Q: A proline sits within a helix of the target, a DUF2262 domain-containing protein from Flavobacteriales, just where a minibinder is modelled to dock.

The target sequence is MKTKRNKHQVLTKFGEILFEEYEFQNEWIAKIPDDNYEISFIIENKIDWDLIKQIVEELIDKKKNLTEIAESVLIPFYKSIFNNEYQEREGYFELICIEIKKYDGNYENFKCEINLCFAIHSKTNFVMDPYATYSCTFLKEYYNYVLAKVEREI

The starting binder is RRTSISATVTQREVEYDGETYEGPVVTFVLEDDEEVTLVVVFGDDGKPILVAKYYDDDPDAFDEFLRR

Here is the predicted structure of the unmutated complex.
Amino acid sequence: MKTKRNKHQVLTKFGEILFEEYEFQNEWIAKIPDDNYEISFIIENKIDWDLIKQIVEELIDKKKNLTEIAESVLIPFYKSIFNNEYQEREGYFELICIEIKKYDGNYENFKCEINLCFAIHSKTNFVMDPYATYSCTFLKEYYNYVLAKVEREI
Amino acid sequence: RRTSISATVTQREVEYDGETYEGPVVTFVLEDDEEVTLVVVFGDDGKPILVAKYYDDDPDAFDEFLRR
């Protein structure tokens, strides 16, 4: 008998988003339609799904801007660590996940801490740091996301 | 191969080329114990226009990674 995973569908202005509960990872995870990244948040006893909907809609809406900010920092961060030729090797970062680490408030007025996680690739045949995850943590207060942390993890 | 690196980020004013900017200042330590500071400046459209790197052993020296 197949293991049945708890599911919750969120109707957003960008379409239906299906969250699945992954008990081993202690996360709810949703694949984003027409894209290659996921959004996740930690399993909790009580979930305000109206709040989750608002956070997810805002993250999808702002994904391009947040990714651009993250890349502007991650590129020189990478160059400082490796002293290499990022441009010559046509490096780029791929967003793989947005993790909602903490959140509070309601659908009208919320705060959150989110972590954008990236892999680094080359458009050429060069292999660029294949075992690392690069990430940027943002804090949202009021209407602005403020960069709070930058990491490379192996 | 390098180890995992976690940088600290603060928001502050930084003077560059006679102009004052405000934005994230990212500080981290490399494997050889060299401290690196990155300053990111955003334009009116919210996109980065300047990223500058400072080295601890030469506070007047820096590299420019992005300029529009």
């Amino acid at each position: 008998m197949k293991t049945k995973r708890n599911k919750h569908q969120v109707l957003t202005k960008f379409g239906e988003i299906l969250f699945e509960e992954y008990e081993f990872q202690n996360e709810w995870i949703a694949k984003i339609p027409d894209d290659n990244y996921e959004i996740s948040f930690i399993i909790e006893n009580k979930i305000d799904w109206d709040l989750i909907k608002q956070i997810v809609e805002e993250l999808i809406d702002k994904k391009k801007n947040l990714t651009e900010i993250a890349e502007s920092v991650l590129i020189p961060f990478y160059k400082s660590i490796f002293n290499n030729e990022y441009q010559e090797r046509e490096g780029y970062f791929e967003l793989i996940c947005i993790e909602i680490k903490k959140y509070d408030g309601n659908y009208e007025n919320f705060k959150c801490e989110i972590n954008l996680c990236f892999a680094i690739h080359s458009k050429t045949n060069f292999v660029m740091d294949p075992y690392a995850t690069y990430s940027c943590t943002f804090l949202k207060e009021y209407y602005n996301y403020v960069l709070a942390k930058v990491e490379r993890e192996i | 191969r390098r180890t995992s690196i976690s940088a600290t980020v603060t928001q502050r004013e930084v003077e560059y080329d006679g102009e004052t900017y405000e934005g994230p200042v990212v500080t981290f330590v490399l494997e050889d114990d060299e401290e690196v500071t990155l300053v990111v400046v955003f334009g009116d459209d919210g996109k980065p226009i300047l990223v500058a790197k400072y080295y601890d052993d030469d506070p007047d020296a820096f590299d420019e990674f992005l300029r529009r």

How do they meet?

A: The structures here are computer models, and every binding effect is a prediction drawn from them. That proline, Pro76, shares a helical surface with the target's Ile69, Ser72, Phe77 and Ile81, which the binder's sheet covers. The binder's first strand pairs with the target strand running from Val146 to Ile154.

Q: The first trial edits the binder's glutamine 11 to histidine and phenylalanine 28 to valine. Does it at least match the start?

A: No, it is predicted to fall far short. Gln11 touches target Val146 and hydrogen-bonds to the Leu147 backbone; histidine does neither. In the second strand, Val28 keeps target Phe77 but no longer reaches Ser80. Binder Leu30 also loses target Ile81. Either edit could be responsible.

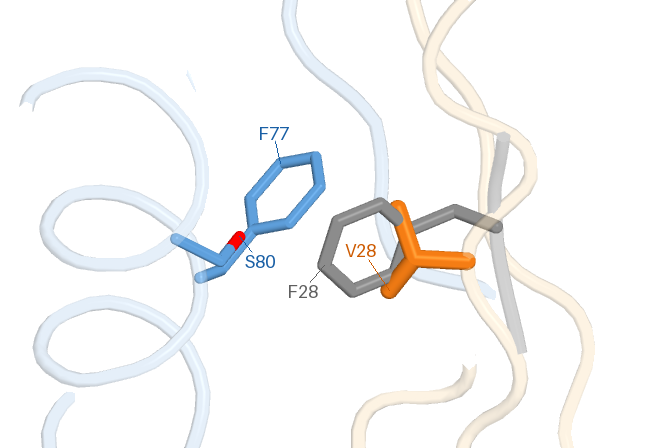
Phenylalanine 28 to valine near target Phe77 and Ser80, with the old side chain gray, the new one orange and target residues blue. Only one of the repeated predictions is pictured each time, with dashes for its possible hydrogen bonds; only those that persist from model to model count as bonds in the text.

Q: I can only afford improvements. Does leucine 38 to methionine with phenylalanine 65 to tyrosine qualify?

A: It doesn't; predicted binding is about flat. Methionine, in the third strand, covers target Pro76 and Phe77 as leucine does. Tyrosine, in the binder's helix, keeps target Pro76 and Lys79. Similar side chains seem to do similar jobs, and the start remains the current lead.

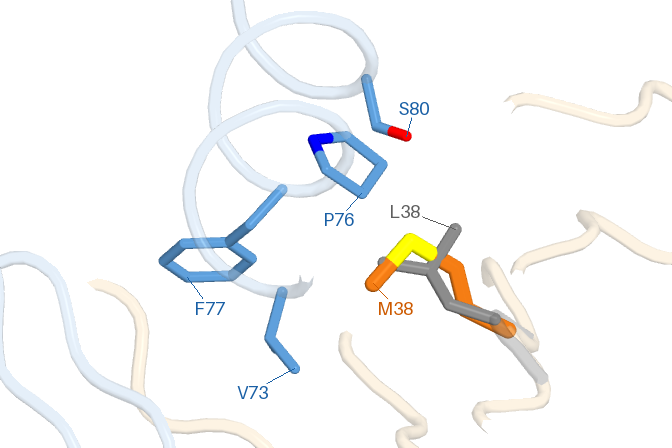
Leucine 38 to methionine beside target Val73, Pro76, Phe77 and Ser80.

Q: Tighter or looser after proline 24 to histidine and phenylalanine 42 to tyrosine?

A: Tighter, by prediction, so this becomes the current lead. His24, in the second strand, keeps target Leu147 and adds Val73. Position 42, in the third, trades target Ile69 for Ser72, a suitable hydrogen-bond partner for tyrosine's hydroxyl. Binder Val9 gains a backbone bond to target Ala148 and Val26 reaches target Val73, while Phe65 loses its contacts. Neither edit can take sole credit.

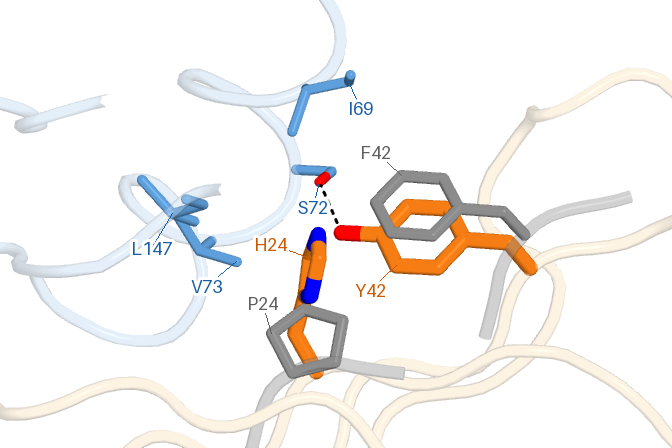
Phenylalanine 42 to tyrosine and proline 24 to histidine, with target Ile69, Ser72, Val73 and Leu147.

Q: Is the binder stronger with arginine 2 to proline, threonine 3 to proline and isoleucine 5 to valine?

A: No, it is predicted to be weaker. In the first strand, Arg2 only grazes the target, whereas Pro2 meets target Ile81 and Phe82 and bonds to Arg152 through its backbone. Pro3 and Val5 preserve their predecessors' contacts, so the contacts don't explain the decline.

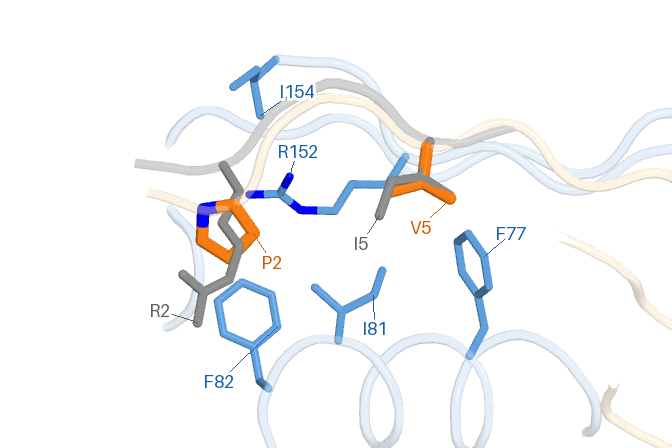
Isoleucine 5 to valine and arginine 2 to proline, with target Phe77, Ile81, Phe82, Arg152 and Ile154.

Q: Do arginine 2 to proline and isoleucine 5 to valine alone at least equal the current lead?

A: No, the prediction falls short. Pro2 makes the same new contacts, and Val5 still rests against target Phe77 and Ile81. The decline therefore doesn't require proline at position 3.

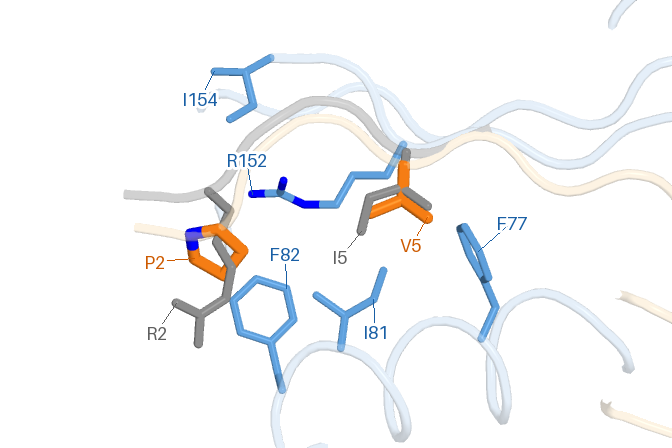
Isoleucine 5 to valine and arginine 2 to proline near target Phe77, Ile81, Phe82 and Arg152.

Q: Do arginine 2 to proline, serine 4 to aspartate and leucine 38 to alanine count as an improvement?

A: They don't; predicted binding drops sharply, and the binder cannot be placed reliably. In the current lead, Ser4 bonds to the backbone of target Ile154 and Leu38 covers Pro76 and Phe77. Aspartate brings negative charge near target Glu153, and alanine removes hydrophobic bulk; either might hurt, as might the proline.

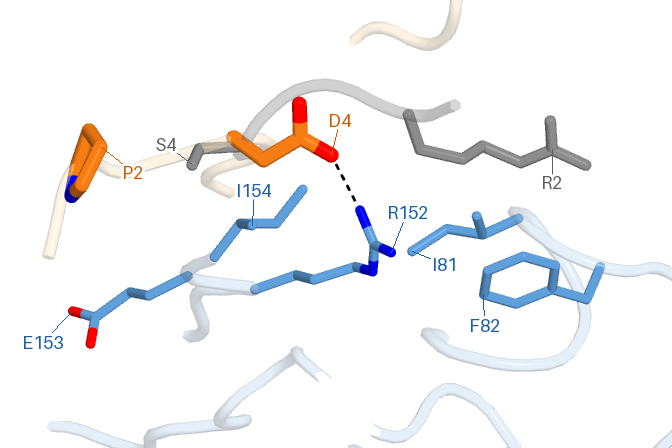
Serine 4 to aspartate and arginine 2 to proline, with target Ile81, Phe82, Arg152, Glu153 and Ile154.

Q: Which way does binding move with isoleucine 5 to leucine, serine 6 to lysine and valine 9 to alanine?

A: It is predicted to be much looser, even though Lys6 adds a salt bridge to target Glu151 and Leu5 keeps isoleucine's contacts. Ala9 loses target Lys149, and binder Ser4 and Gln11 lose their hydrogen bonds to the target backbone. Isoleucine and valine branch near the backbone and favor strands, so replacing both may unsettle the pairing.

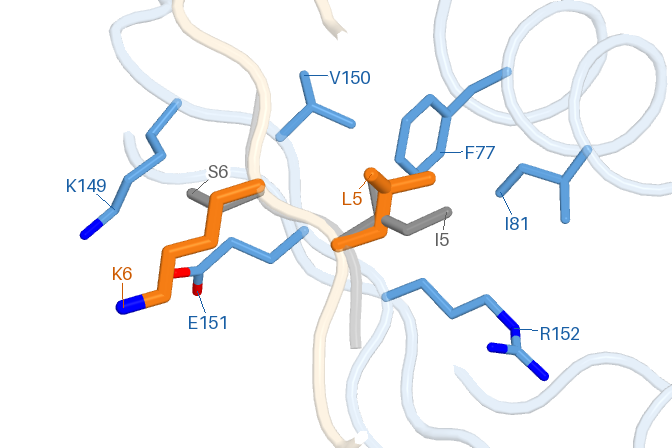
Isoleucine 5 to leucine and serine 6 to lysine, with target Phe77, Ile81 and Lys149 through Arg152.

Q: Do isoleucine 5 to alanine and leucine 38 to phenylalanine make a stronger binder?

A: No, a far weaker one in the prediction, with no dependable docking position. Ile5 and Leu38 both touch target Phe77 in the current lead. Alanine may leave a gap there, while phenylalanine may crowd it.

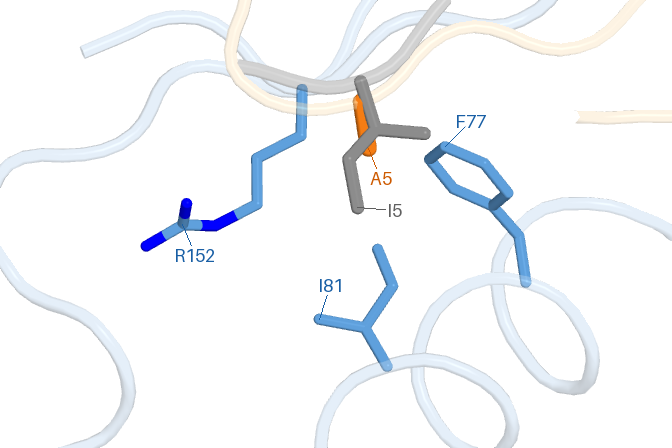
Isoleucine 5 to alanine beside target Phe77, Ile81 and Arg152.

Q: Does arginine 2 to phenylalanine with leucine 66 to phenylalanine at least hold level?

A: Yes, it is predicted to roughly match the current lead, which stays. Like arginine, Phe2 only brushes target Arg152 and Ile154, and loop position 66 stays clear of the target either way. The new rings find little to cover, and binder Val26 loses target Val73 without evident cost.

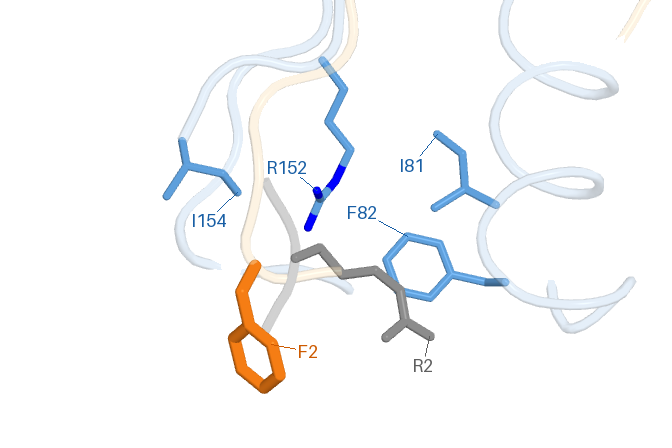
Arginine 2 to phenylalanine near target Ile81, Phe82, Arg152 and Ile154.

Q: Does serine 4 to asparagine with lysine 53 to aspartate qualify as a gain?

A: It doesn't; expected binding is essentially flat. Asparagine, also neutral and polar, keeps the bond to the target's Ile154 backbone and adds contact with Glu153. Position 53, in the fourth strand, only skims the target helix, which may be why reversing its charge is tolerated.

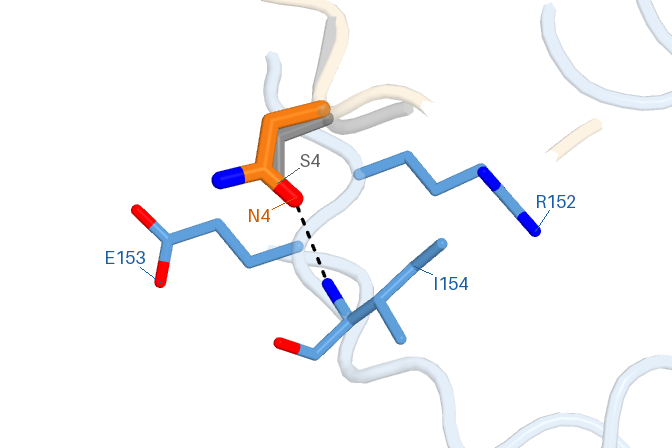
Serine 4 to asparagine beside target Arg152, Glu153 and Ile154.

Q: Tighter or looser with alanine 7 to isoleucine and leucine 30 to tyrosine?

A: Far looser, by prediction, and the binder's placement becomes uncertain. In the current lead, Ala7 lies against target Val150 and pairs with its backbone, while Leu30 meets target Ile81. Both replacements are larger, so crowding is plausible at either spot.

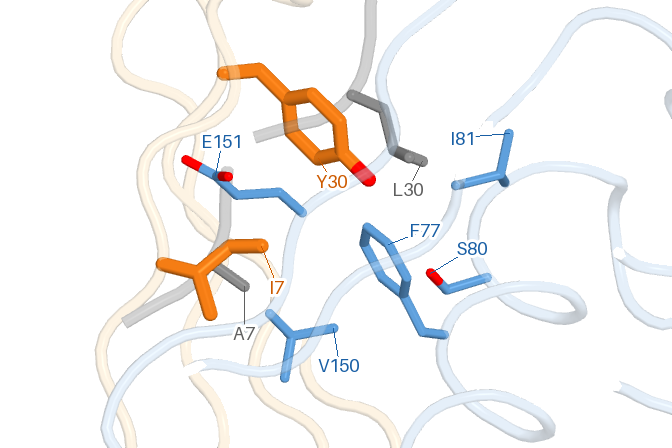
Alanine 7 to isoleucine and leucine 30 to tyrosine, with target Phe77, Ser80, Ile81, Val150 and Glu151.

Q: Is the binder stronger after valine 9 to glutamine, phenylalanine 28 to tyrosine and leucine 38 to phenylalanine?

A: No, it is predicted to be much weaker, with no trustworthy complex to inspect. The original Val9 lies along target Leu147 to Lys149, while Phe28 and Leu38 share target Phe77. Added polarity or bulk could disturb these hydrophobic contacts. Phenylalanine at 38 recurs in a large loss, but never alone.

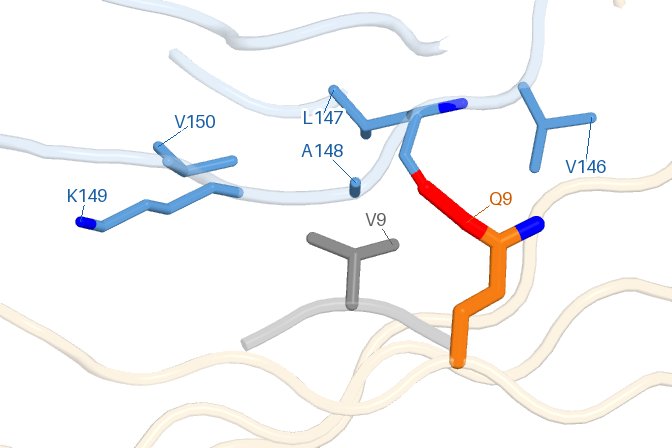
Valine 9 to glutamine along target Val146 through Val150.

Q: Do arginine 2 to phenylalanine, serine 6 to lysine and alanine 7 to aspartate at least equal the current lead?

A: No, they fall far short in the prediction, and no clear binding arrangement emerges. Phe2 is tolerated in an earlier trial, so suspicion falls on the others. Aspartate would put a charge where Ala7 meets hydrophobic target Val150, though Lys6, replacing the serine beside target Glu151, could also contribute.

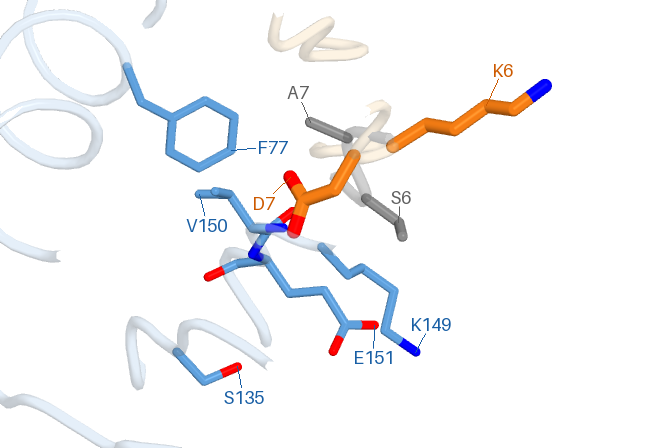
Alanine 7 to aspartate and serine 6 to lysine, laid onto the earlier design's pose near target Phe77, Lys149, Val150 and Glu151.

Q: Do threonine 3 to valine, valine 40 to glutamine and tyrosine 42 to glutamine make the cut as an improvement?

A: They don't; predicted binding goes down. In the third strand, position 40 shifts from target Val73 to Ser72, and Gln42 gives up tyrosine's bond to Ser72, scarcely reaching Ile69. Val3 trades a backbone bond to target Arg152 for contact with Glu151. Binder Arg2 and Ser4 gain backbone pairing, but apparently too little to offset the poorer helix coverage.

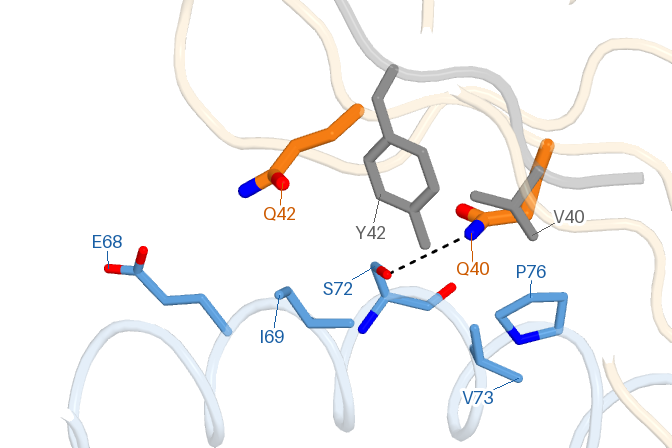
Valine 40 to glutamine and tyrosine 42 to glutamine, with target Ile69, Ser72, Val73 and Pro76.

Q: Does binding tighten or loosen with isoleucine 5 to glutamine and valine 9 to tryptophan?

A: It is predicted to loosen greatly, leaving the docking unresolved. Glutamine would put a polar amide where Ile5 meets target Phe77 and Ile81. Tryptophan may be too large for Val9's place beside target Leu147 and Ala148.

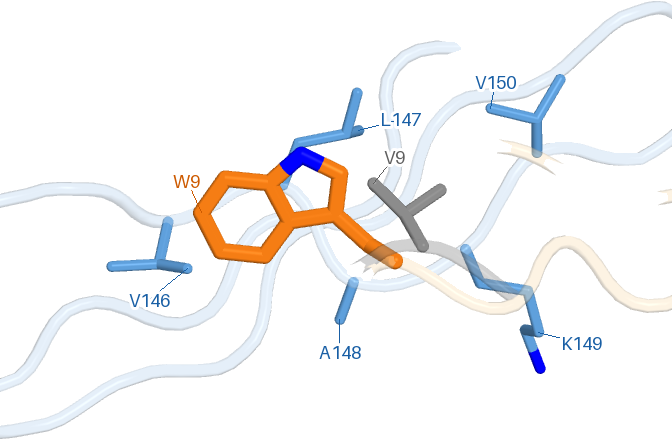
Valine 9 to tryptophan, laid onto the earlier design's pose along target Val146 through Val150.

Q: Do threonine 3 to proline, isoleucine 5 to valine and glycine 23 to alanine give a stronger binder?

A: Yes, stronger by prediction, and this becomes the current lead. Pro3 trades threonine's backbone bond to target Arg152 for contact with Glu151, to which binder Ser6 now hydrogen-bonds. Val5 keeps isoleucine's contacts, while Ser4 loses its bond to target Ile154 and Val40 loses target Val73. Ala23, like glycine, stays off the target but might steady the second strand. The credit can't be divided, though this result casts suspicion on Pro2 in the earlier Val5 trials.

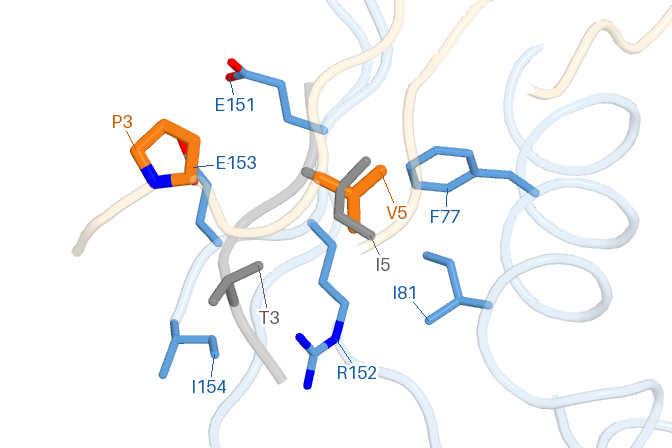
Isoleucine 5 to valine and threonine 3 to proline, with target Phe77, Ile81 and Glu151 through Ile154.

Q: Does valine 5 to threonine with phenylalanine 28 to leucine at least match the current lead?

A: No, it is predicted to fall short. Threonine keeps valine's contacts but sets a hydroxyl against hydrophobic target Phe77 and Ile81. Leu28 loses target Ser80, as valine does there, suggesting the ring's reach matters. Binder Arg2 and Pro3 gain hydrogen bonds, but Ser6 loses target Glu151 and Ala7 loses its side-chain contact with Val150.

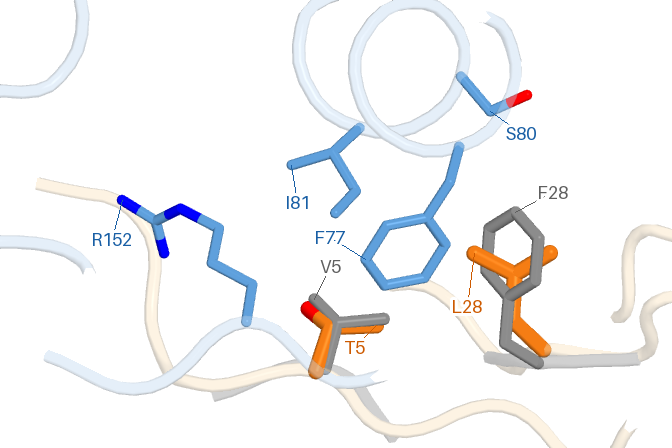
Valine 5 to threonine and phenylalanine 28 to leucine, with target Phe77, Ser80, Ile81 and Arg152.

Q: Do arginine 1 to valine, tyrosine 42 to arginine and valine 51 to isoleucine qualify as a gain?

A: They don't; expected binding goes down. Val1 gives up the terminal arginine's contacts with target Thr133 and Glu153. Arg42 leaves target Ser72 for Ile69, while Ile51, in the fourth strand, still meets Pro76. Binder Ser6 and Gln11 lose hydrogen bonds as Arg2 and Pro3 gain them. Both trials replacing Tyr42 decline, which hints at its value without isolating it.

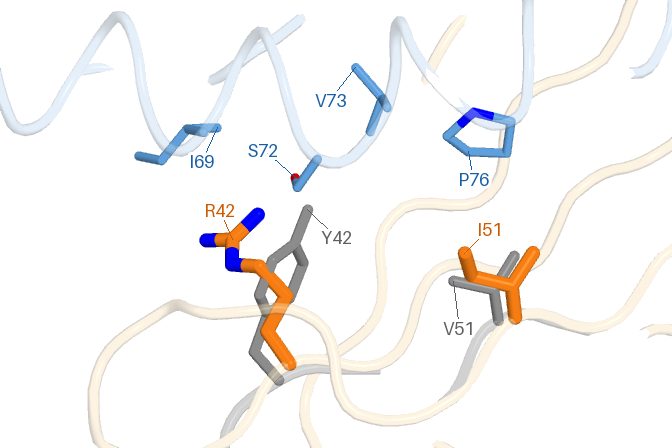
Tyrosine 42 to arginine and valine 51 to isoleucine, with target Ile69, Ser72, Val73 and Pro76.

Q: Tighter or looser after serine 6 to valine and valine 9 to isoleucine?

A: Neither, really, in the prediction, so the current lead stays. Val6 loses the hydrogen bond to target Glu151 but touches both it and Lys149. Ile9 keeps valine's contacts and adds target Val150. Binder Ala7 gains target Phe77 as Leu38 loses it. Both new residues suit a strand, and the exchanges seem to balance.

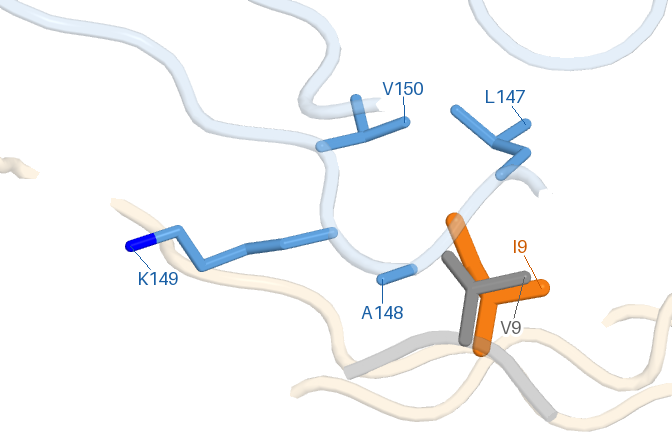
Valine 9 to isoleucine along target Leu147 through Val150.

Q: Which design is best overall?

A: The one carrying threonine 3 to proline, isoleucine 5 to valine, glycine 23 to alanine, proline 24 to histidine and phenylalanine 42 to tyrosine. It is predicted to bind far better than the start, with a confidently modelled interface.

Its sequence is RRPSVSATVTQREVEYDGETYEAHVVTFVLEDDEEVTLVVVYGDDGKPILVAKYYDDDPDAFDEFLRR

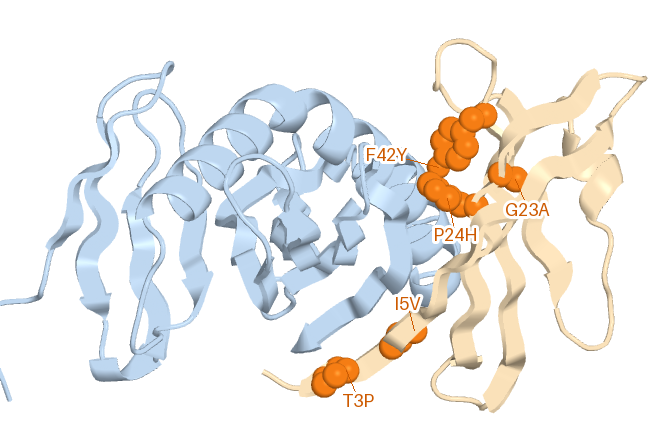
The whole final complex, with the target pale blue, the binder pale orange and side chains that differ from the start as orange spheres.

Q: What does this target want from a binder?

A: The predictions favor a strand paired with the target's Ala148, Val150, Arg152 and Ile154. Along it, they favor binder valine or isoleucine at 5 and 9, a small alanine at 7, and Gln11 bonding to the target's Leu147 backbone. Over the target helix, they favor hydrophobic cover for Pro76, Phe77 and Ile81 from binder Phe28, Leu30, Val51 and leucine or methionine at 38. Binder Tyr42 offers target Ser72 a hydroxyl, and His24 meets target Leu147.

Since the edits come in groups, the cautions are inferences. The predictions disfavor binder proline at 2, polar side chains at 5, bulk or charge at 7, smaller residues at 28, and large size changes at 9 or 38. Extra contacts alone do not reliably raise predicted binding.